# A nanobody against HypA: notes on the interface

The starting design is a 113-residue nanobody (VHH) modelled with its three binding loops, the CDRs, laid across a helix and neighbouring strands of its target. That target is the hydrogenase maturation factor HypA from Ignicoccus hospitalis.

Target sequence: MHEASYALTIVDTVMEALKKEGLENVKVTKVIIKIGELSLVDPVALRNAFEAYSLGSPLEGAELEIEVVPSKFVCKRCGHEWTFKDVYPELKANIPVIHLYPHLVKDLLKCPKCNSSEVEIVQGTEFVIEGFEYQESNE

Starting nanobody: EVQLVESGGGVVQPGGSLRLSCVASRIGRNLLTMAWYRQTPGNQRDWLATITVRGSTNYADSVKGRFTVSRDNAKNTVYLQMNSLRPEDTALYYCRDEIFDYWGQGTLVTVSS

Here is the predicted structure of the unmutated complex.
């Protein structure tokens, strides 16, 4: 249900923008979001929830374009920087997979160089609705 | 990824004109309500003009009559035509998406004699 909360937020935000812009009679064709991989969102589940919440609205049938922001960490003690792929190169894929391995997140919060737990998350926690595309449907 | 890119800044003499452009290439052709701001060092960004998706405009008193905001939705572009420029118009100029609250990097305008 984590994905359902994101999906509802996305639909509500776009619907509010349509209302504010006087675009209530349009067909939304694409919604664009940026989400950090540390959100642990399953993109398939998010798209399914978005589709379900979009039924009967101007967003029905719209594509949800998801840009996943990779995680990045900095050690406050020694300045070393690393990513999920740096620590787990064997889990490399063309798609985000960290949501399948939530137990590994704690290992990312320890510097692989100096073993310090003084770690800052530089990116990977974002959730941003970047905008949408629409077509006029008036006659 | 959404990206706003301002262009058209430069150096002009007082009384001159410039046209600034703002492109939202990642969102495609669907710009919403957009605005222009400017900033001098050490100061907050000042609102200058707003244009809605349907073309309604509003201006700050300091630029009304000299600046004109316009849009070309087919090109996914918003413009700021600046006429009768004064030295106090020297600033970094930004476009902003007023609905989703993101900014461009800015384009520098210098008005000097």
């Amino acid at each position: 249900m984590h994905e359902a909360s994101y999906a509802l937020t996305i639909v509500d935000t776009v619907m509010e923008a349509l209302k504010k812009e006087g675009l209530e009679n349009v067909k939304v064709t694409k919604v664009i979001i940026k989400i950090g991989e540390l959100s642990l969102v399953d993109p398939v589940a998010l798209r399914n929830a978005f589709e379900a919440y979009s039924l009967g609205s101007p967003l029905e049938g719209a594509e949800l374009e998801i840009e996943v922001v990779p995680s990045k960490f900095v050690c406050k003690r020694c300045g070393h920087e690393w990513t999920f792929k740096d620590v787990y190169p064997e889990l490399k894929a063309n798609i985000p997979v960290i949501h399948l391995y939530p137990h590994l997140v704690k290992d990312l919060l320890k510097c692989p160089k100096c073993n310090s737990s003084e770690v800052e998350i530089v990116q990977g926690t974002e959730f941003v609705i970047e905008g949408f595309e629409y077509q006029e449907s008036n006659e | 990824e959404v990206q706003l890119v301002e262009s058209g800044g430069g150096v002009v003499q007082p009384g001159g004109s410039l046209r600034l452009s703002c492109v939202a290439s990642r969102i495609g052709r669907n710009l919403l309500t957009m605005a222009w701001y400017r900033q001098t060092p050490g100061n907050q960004r000042d609102w200058l003009a707003t244009i809605t998706v349907r073309g309604s405009t509003n201006y700050a008193d300091s630029v009304k009559g000299r600046f004109t905001v316009s849009r070309d939705n087919a090109k996914n572009t918003v413009y700021l035509q600046m006429n009768s420029l004064r030295p106090e118009d020297t600033a970094l100029y930004y476009c902003r998406d007023e609905i989703f609250d993101y900014w461009g990097q800015g384009t520098l305008v210098t008005v000097s004699s």

Every structure here is predicted, and the effect of each change is calculated rather than measured. Residues are numbered sequentially along each chain, not by an antibody convention.

Binder residues L32 and T33 in CDR1, V53 in CDR2 and I99 in CDR3 surround E21 on the target helix. F100 in CDR3 lies against a target strand at I129, G131 and F132, while N30 in CDR1 hydrogen-bonds to the backbone of target Y134. Binder R26 forms a salt bridge with target E65, and binder R54 forms another with target E136.

## CDR3 and CDR2 against the helix and strand

The first variant changes Y to R at position 102 in CDR3, and the predicted effect is positive. The tyrosine only grazes target E130. The arginine rests against that glutamate, hydrogen-bonds to its backbone and forms a salt bridge with its side chain. A long, positively charged residue appears to suit this acidic spot, and the variant becomes the current lead.

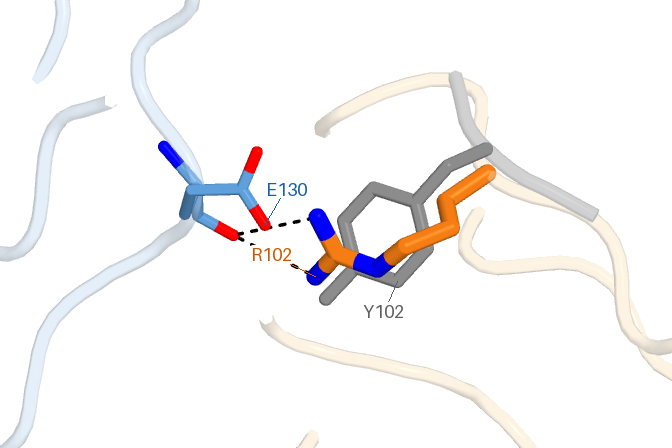
Y to R at position 102 beside target E130, with the old side chain in gray, the new one in orange and the target in blue. These views use one predicted model apiece and draw its polar contacts as dashes; the text follows the consensus of the predictions, so the two can differ.

Changing F to W at position 100 in CDR3 is disfavored by the calculation. The larger ring keeps the contacts with target I129, G131 and F132 and also reaches T13 and A17 on the target helix. However, binder R102 loses its salt bridge to target E130, so the extra bulk may come at a cost to the rest of the loop. The current lead keeps F100.

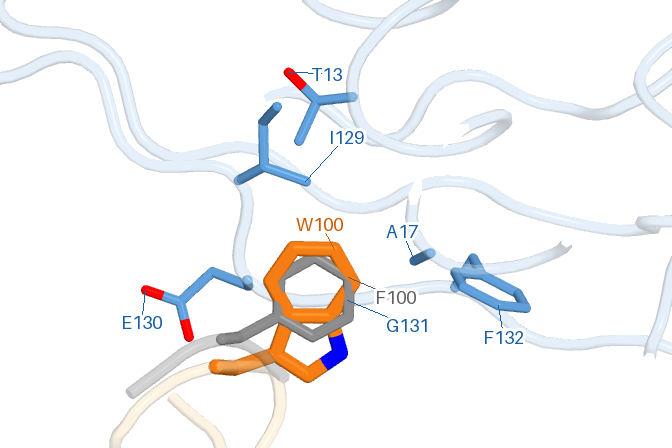
F to W at position 100, among target T13, A17 and I129 to F132.

In CDR2, R to W at position 54 has a negative predicted effect. The arginine's salt bridge with target E136 gives way to a hydrogen bond with the backbone of target E21 and a contact with target L23. The charge pair seems to be worth more than these replacements, and R54 stays.

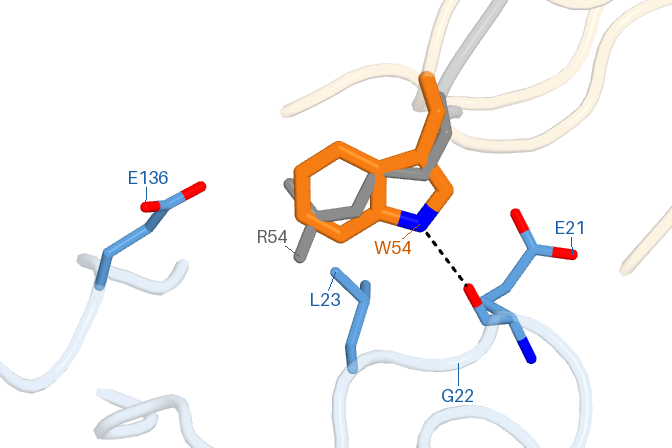
R to W at position 54, with target E21, G22, L23 and E136.

I to V at position 99 in CDR3 is favored by the calculation. Isoleucine touches A17, K20 and E21 on the target helix, whereas valine, one carbon smaller, touches only E21. Binder V53 also regains contact with that glutamate. A smaller side chain may let the loops settle more comfortably against the helix. The current lead now carries V99 and R102.

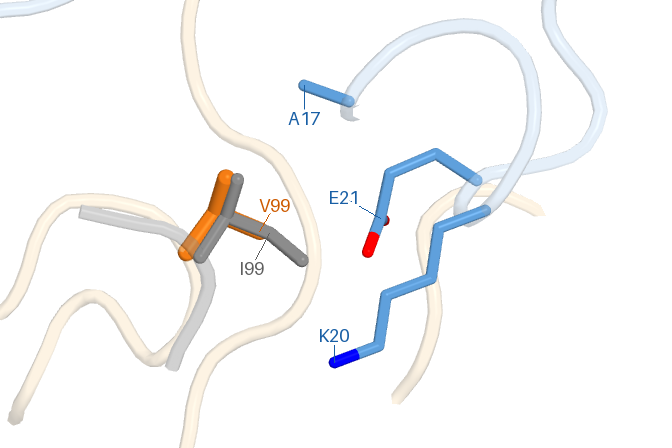
I to V at position 99, facing target A17, K20 and E21.

F to W at position 100 comes up again, now next to V99, and its predicted effect is strongly negative. Tryptophan once more reaches target T13 and A17, but it drops the contact that phenylalanine has here with target E130. CDR1 shifts too: binder R26 leaves target I32 and E133 and pairs with target E67. In this setting, the larger ring seems to disturb contacts well beyond its own.

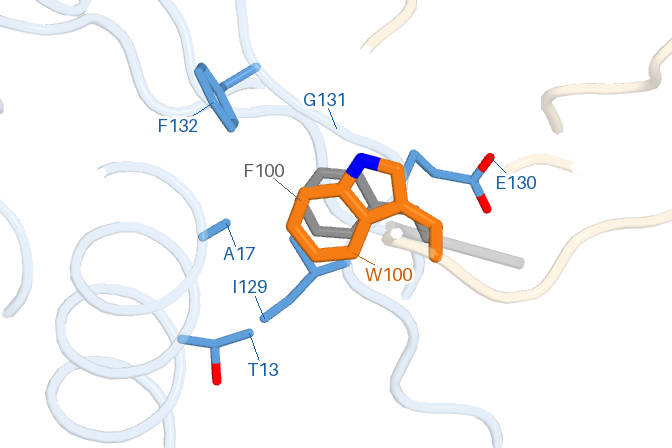
F to W at position 100 in the V99 design, with target T13, A17 and I129 to F132.

## CDR1 and CDR3 along the acidic strand

The calculation strongly disfavors N to E at position 30 in CDR1. In the current lead, the asparagine rests on target E133. The glutamate lies against target Y134 instead, and binder R26 loses its salt bridge to target E133. Repulsion is a likely cause, since the change brings a negative charge to a strand that is already acidic.

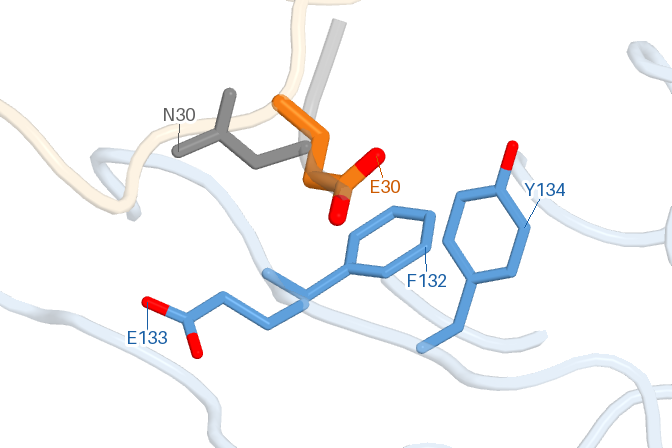
N to E at position 30, beside target F132, E133 and Y134.

Reverting R to Y at position 102 has a strongly negative predicted effect. Both residues hydrogen-bond to the backbone of target E130, and the tyrosine also leans on that residue, so the local contacts explain little. The arginine shows no salt bridge in this model of the current lead, though its charge may still help. The cost may also lie in CDR1, where binder R26 trades target E133 for E130 and binder R29 loses its backbone hydrogen bond to target Y134.

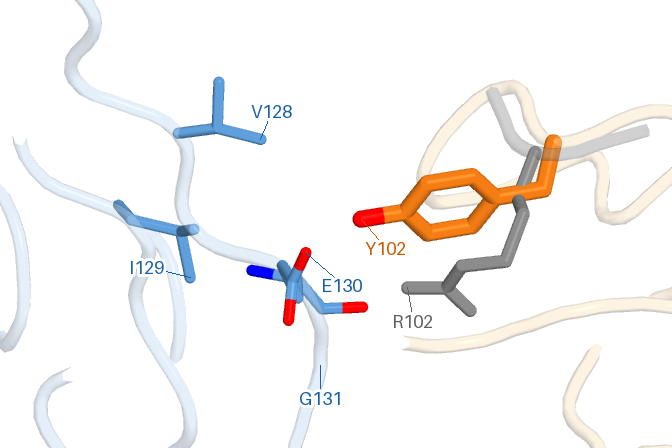
R to Y at position 102, with target V128 to G131.

R to F at position 29 in CDR1 leaves the prediction essentially unchanged. The arginine lies against target Y134, pairs with it backbone to backbone, and forms salt bridges with target E136 and E139. The phenylalanine sits elsewhere, on target I32 and G131. Nonpolar contact at that patch apparently makes up for the lost polar interactions. With no clear gain, the current lead keeps R29.

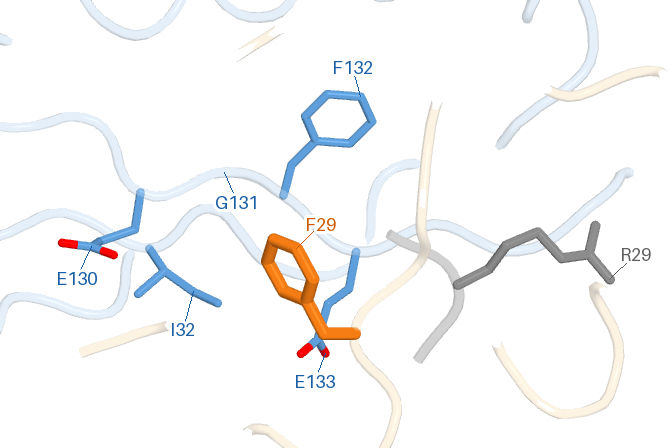
R to F at position 29 near target I32 and E130 to E133, with the old binder laid onto the new pose.

The next variant combines two CDR1 changes, G to Y at position 28 and L to M at position 32, and is strongly disfavored. Methionine meets target E21 and F132 just as leucine does. Glycine only brushes target E133, and tyrosine adds no more than a light touch on target I32. Meanwhile binder R26 loses its hold on target I32 and E65. Crowding within the loop is plausible, but the blame cannot be assigned to either change alone.

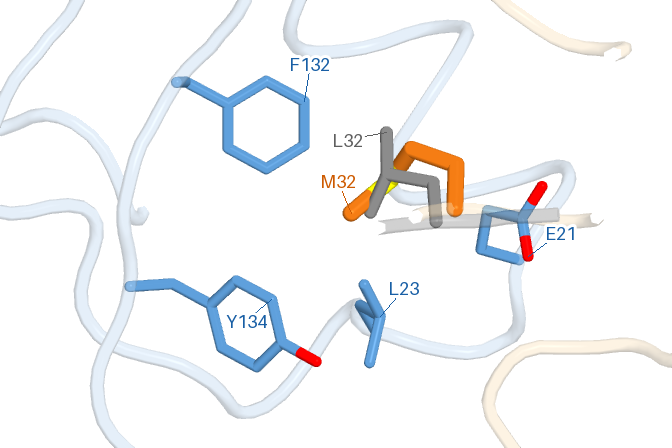
L to M at position 32, with target E21, L23, F132 and Y134.

Pairing R to L at position 29 with R to Y at position 102 gives a strongly negative predicted effect. The variant cannot be placed reliably on HypA, so its contacts are unknown. It removes the arginines that meet target Y134, E136 and E139 at one site and target E130 at the other. The change at 102 is strongly disfavored by itself, which leaves the leucine's contribution unclear.

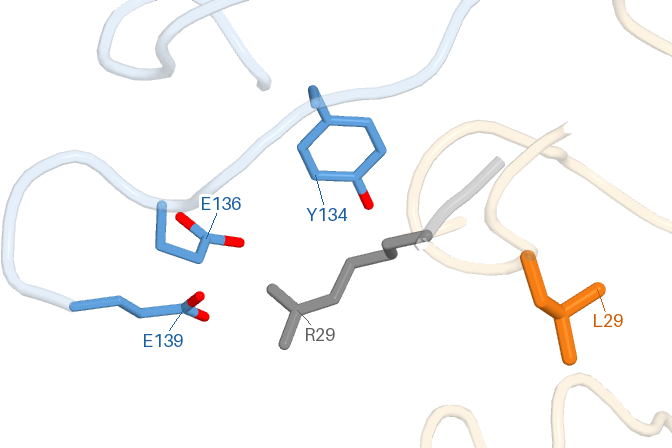
R to L at position 29 near target Y134, E136 and E139, with the variant laid onto the earlier design's pose.

## CDR2 and CDR1 between the helix and the sheet

For V to G at position 53 in CDR2, the predicted effect is strongly negative. Valine fits against target E21 and L23, near the end of the helix, while glycine offers only a backbone hydrogen bond to E21. Removing the side chain probably leaves this patch uncovered and may also loosen the loop.

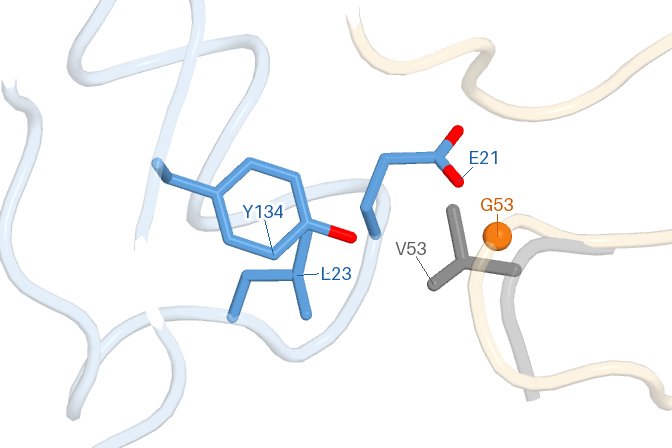
V to G at position 53, with target E21, L23 and Y134.

R to K at position 26 in CDR1 is heavily disfavored by the calculation. Although it sits near the positive charge of target K30, the arginine lies across target I32 and bridges to both E65 and E133. Lysine pairs only with target E67, and binder R29 loses its backbone bond to target Y134. Charge alone seems insufficient here: arginine's broad, flat tip can span acidic partners in a way that lysine's single amine does not easily match.

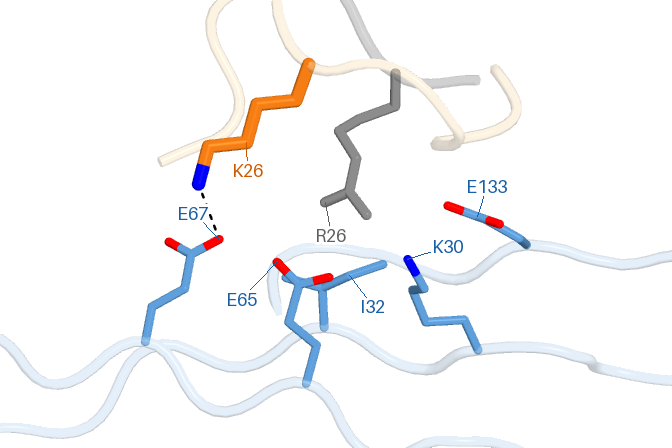
R to K at position 26, among target K30, I32, E65, E67 and E133.

Changing G to L at position 28 has a negative predicted effect. Like glycine, leucine hardly reaches target E133, so its bulk adds little. Binder R26 loses its salt bridge to target E133, and the backbone bond between binder R29 and target Y134 breaks. Glycine may allow a loop shape that keeps both arginines in place.

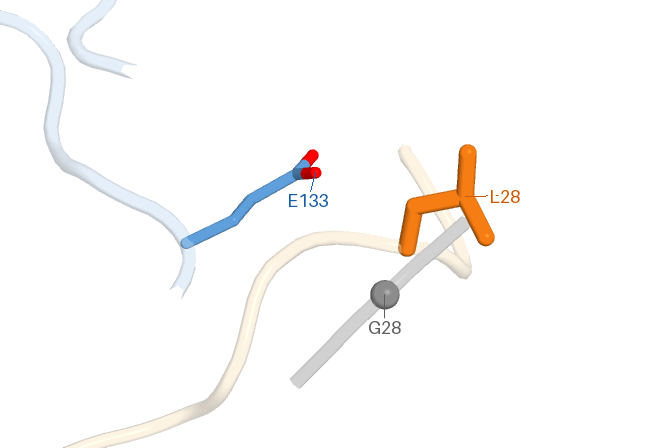
G to L at position 28, beside target E133.

The calculation comes out strongly against L to D at position 32. Leucine nestles against target E21 and F132. Aspartate gives up that packing and places its negative charge close to the same glutamate. The likely penalty is twofold, with a hydrophobic contact lost and a repulsion added.

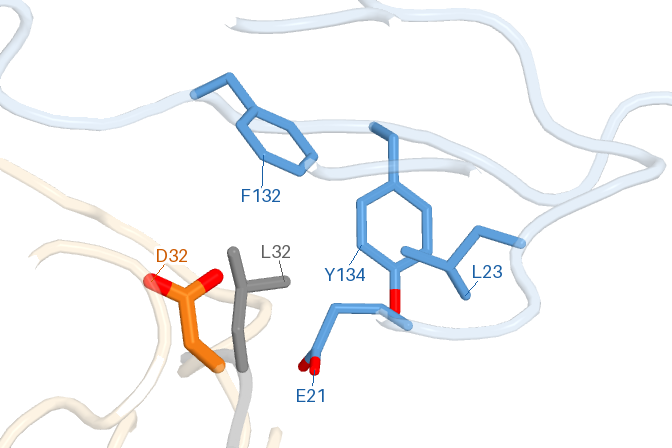
L to D at position 32, with target E21, L23, F132 and Y134.

G to D at position 28 is strongly disfavored. Where glycine merely skims target E133, aspartate sets a like charge beside it. Binder R26 comes off target I32, and binder R29 loses both its packing and its backbone bond with target Y134. Repulsion, added to the cost of replacing glycine, could explain why this variant fares worse than the leucine one.

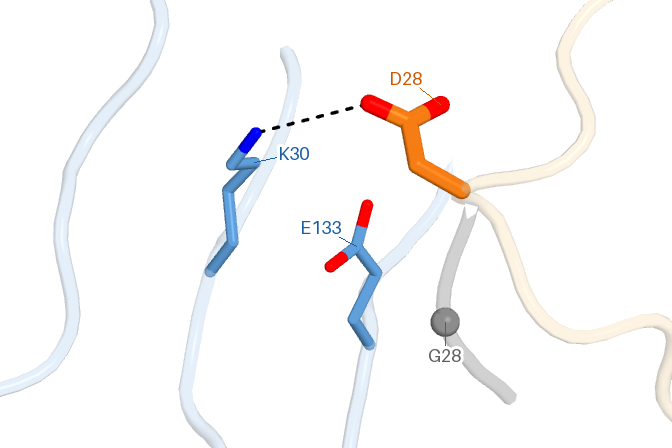
G to D at position 28, near target K30 and E133.

For I to F at position 27 in CDR1, the predicted effect is negative. Neither side chain touches HypA consistently, so the contacts do not explain the result. An indirect effect on the loop's shape is possible. The current lead is still the design with V99 and R102.

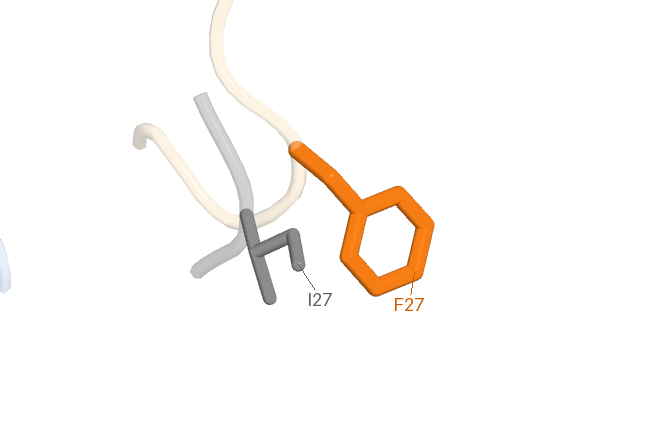
I to F at position 27, with no target residue close enough to be drawn.

## CDR1 and CDR3 around target E130

N to Y at position 30 together with F to W at position 100 is favored by the calculation. The asparagine rests on target E133, whereas the tyrosine covers target I32, E130 and G131 and hydrogen-bonds to the E130 backbone. This is much the same patch that the phenylalanine at binder position 29 reaches. The tryptophan keeps the whole stretch from target I129 to F132 and adds target T13 and A17, while binder R26 gains packing against target E133.

Tryptophan alone is strongly disfavored in the same background, so the gain appears to depend on Y30. Tyrosine is never tested alone, however, and it remains open whether W100 helps in its company or is simply tolerated. Both changes enter the current lead.

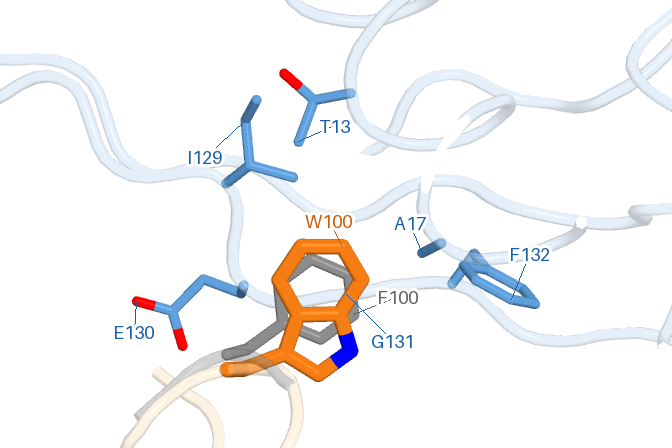
F to W at position 100 in the variant that also carries Y30, with target T13, A17 and I129 to F132.

Combining Y to G at position 30 with R to Y at position 102 has a strongly negative predicted effect. Glycine abandons the patch at target I32, E130 and G131 and only skims target F132 to Y134. Binder Y102 keeps the backbone hydrogen bond to target E130 but cannot form the salt bridge. Binder R26 also loses its packing on target I32 and E133. Both changes plausibly contribute, though this variant does not separate them.

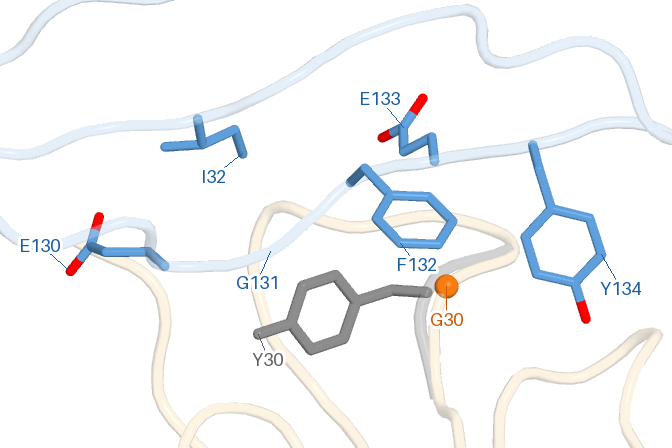
Y to G at position 30, with target I32 and E130 to Y134.

## The interface as a whole

The best design overall carries N to Y at position 30, I to V at position 99, F to W at position 100 and Y to R at position 102. The calculation favors it strongly over the starting nanobody, and its interface is predicted with confidence.

Final nanobody: EVQLVESGGGVVQPGGSLRLSCVASRIGRYLLTMAWYRQTPGNQRDWLATITVRGSTNYADSVKGRFTVSRDNAKNTVYLQMNSLRPEDTALYYCRDEVWDRWGQGTLVTVSS

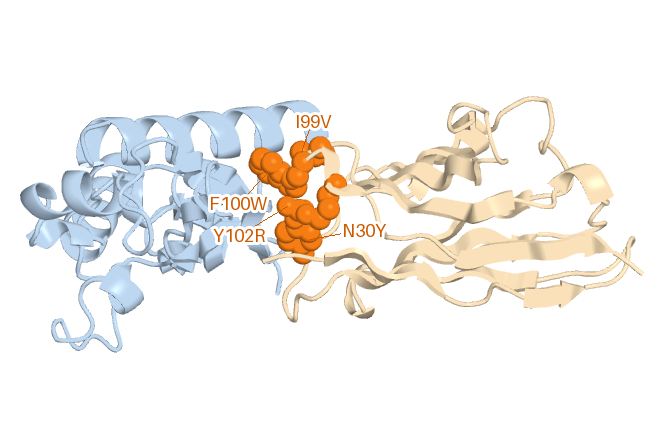
The whole final complex, with HypA in pale blue, the nanobody in pale orange and the side chains that differ from the start as orange spheres.

The predictions favor a binder that meets HypA's acidic residues with arginines. Binder R26 pairs with target E65 and E133, R54 with target E136, and R102 with target E130. Even lysine is a poor substitute at position 26. Position 29 is more forgiving, since phenylalanine does about as well there through different contacts.

Between those charges, the predictions favor nonpolar packing. Binder Y30 and W100, taken as a pair, cover target I32 and the strand from I129 to F132, with the tryptophan also reaching the helix. Around target E21, the favored binder side chains are aliphatic: leucine at 32, valine at 53, and valine over isoleucine at 99. Binder T33 hydrogen-bonds to the same glutamate, though no variant tests it.

The calculations argue against acidic residues at binder positions 28, 30 and 32, against removing the side chain at 53, and against W100 without Y30. They also favor keeping I27 and G28, which make little or no contact with HypA but may shape the loop that carries R26 and R29.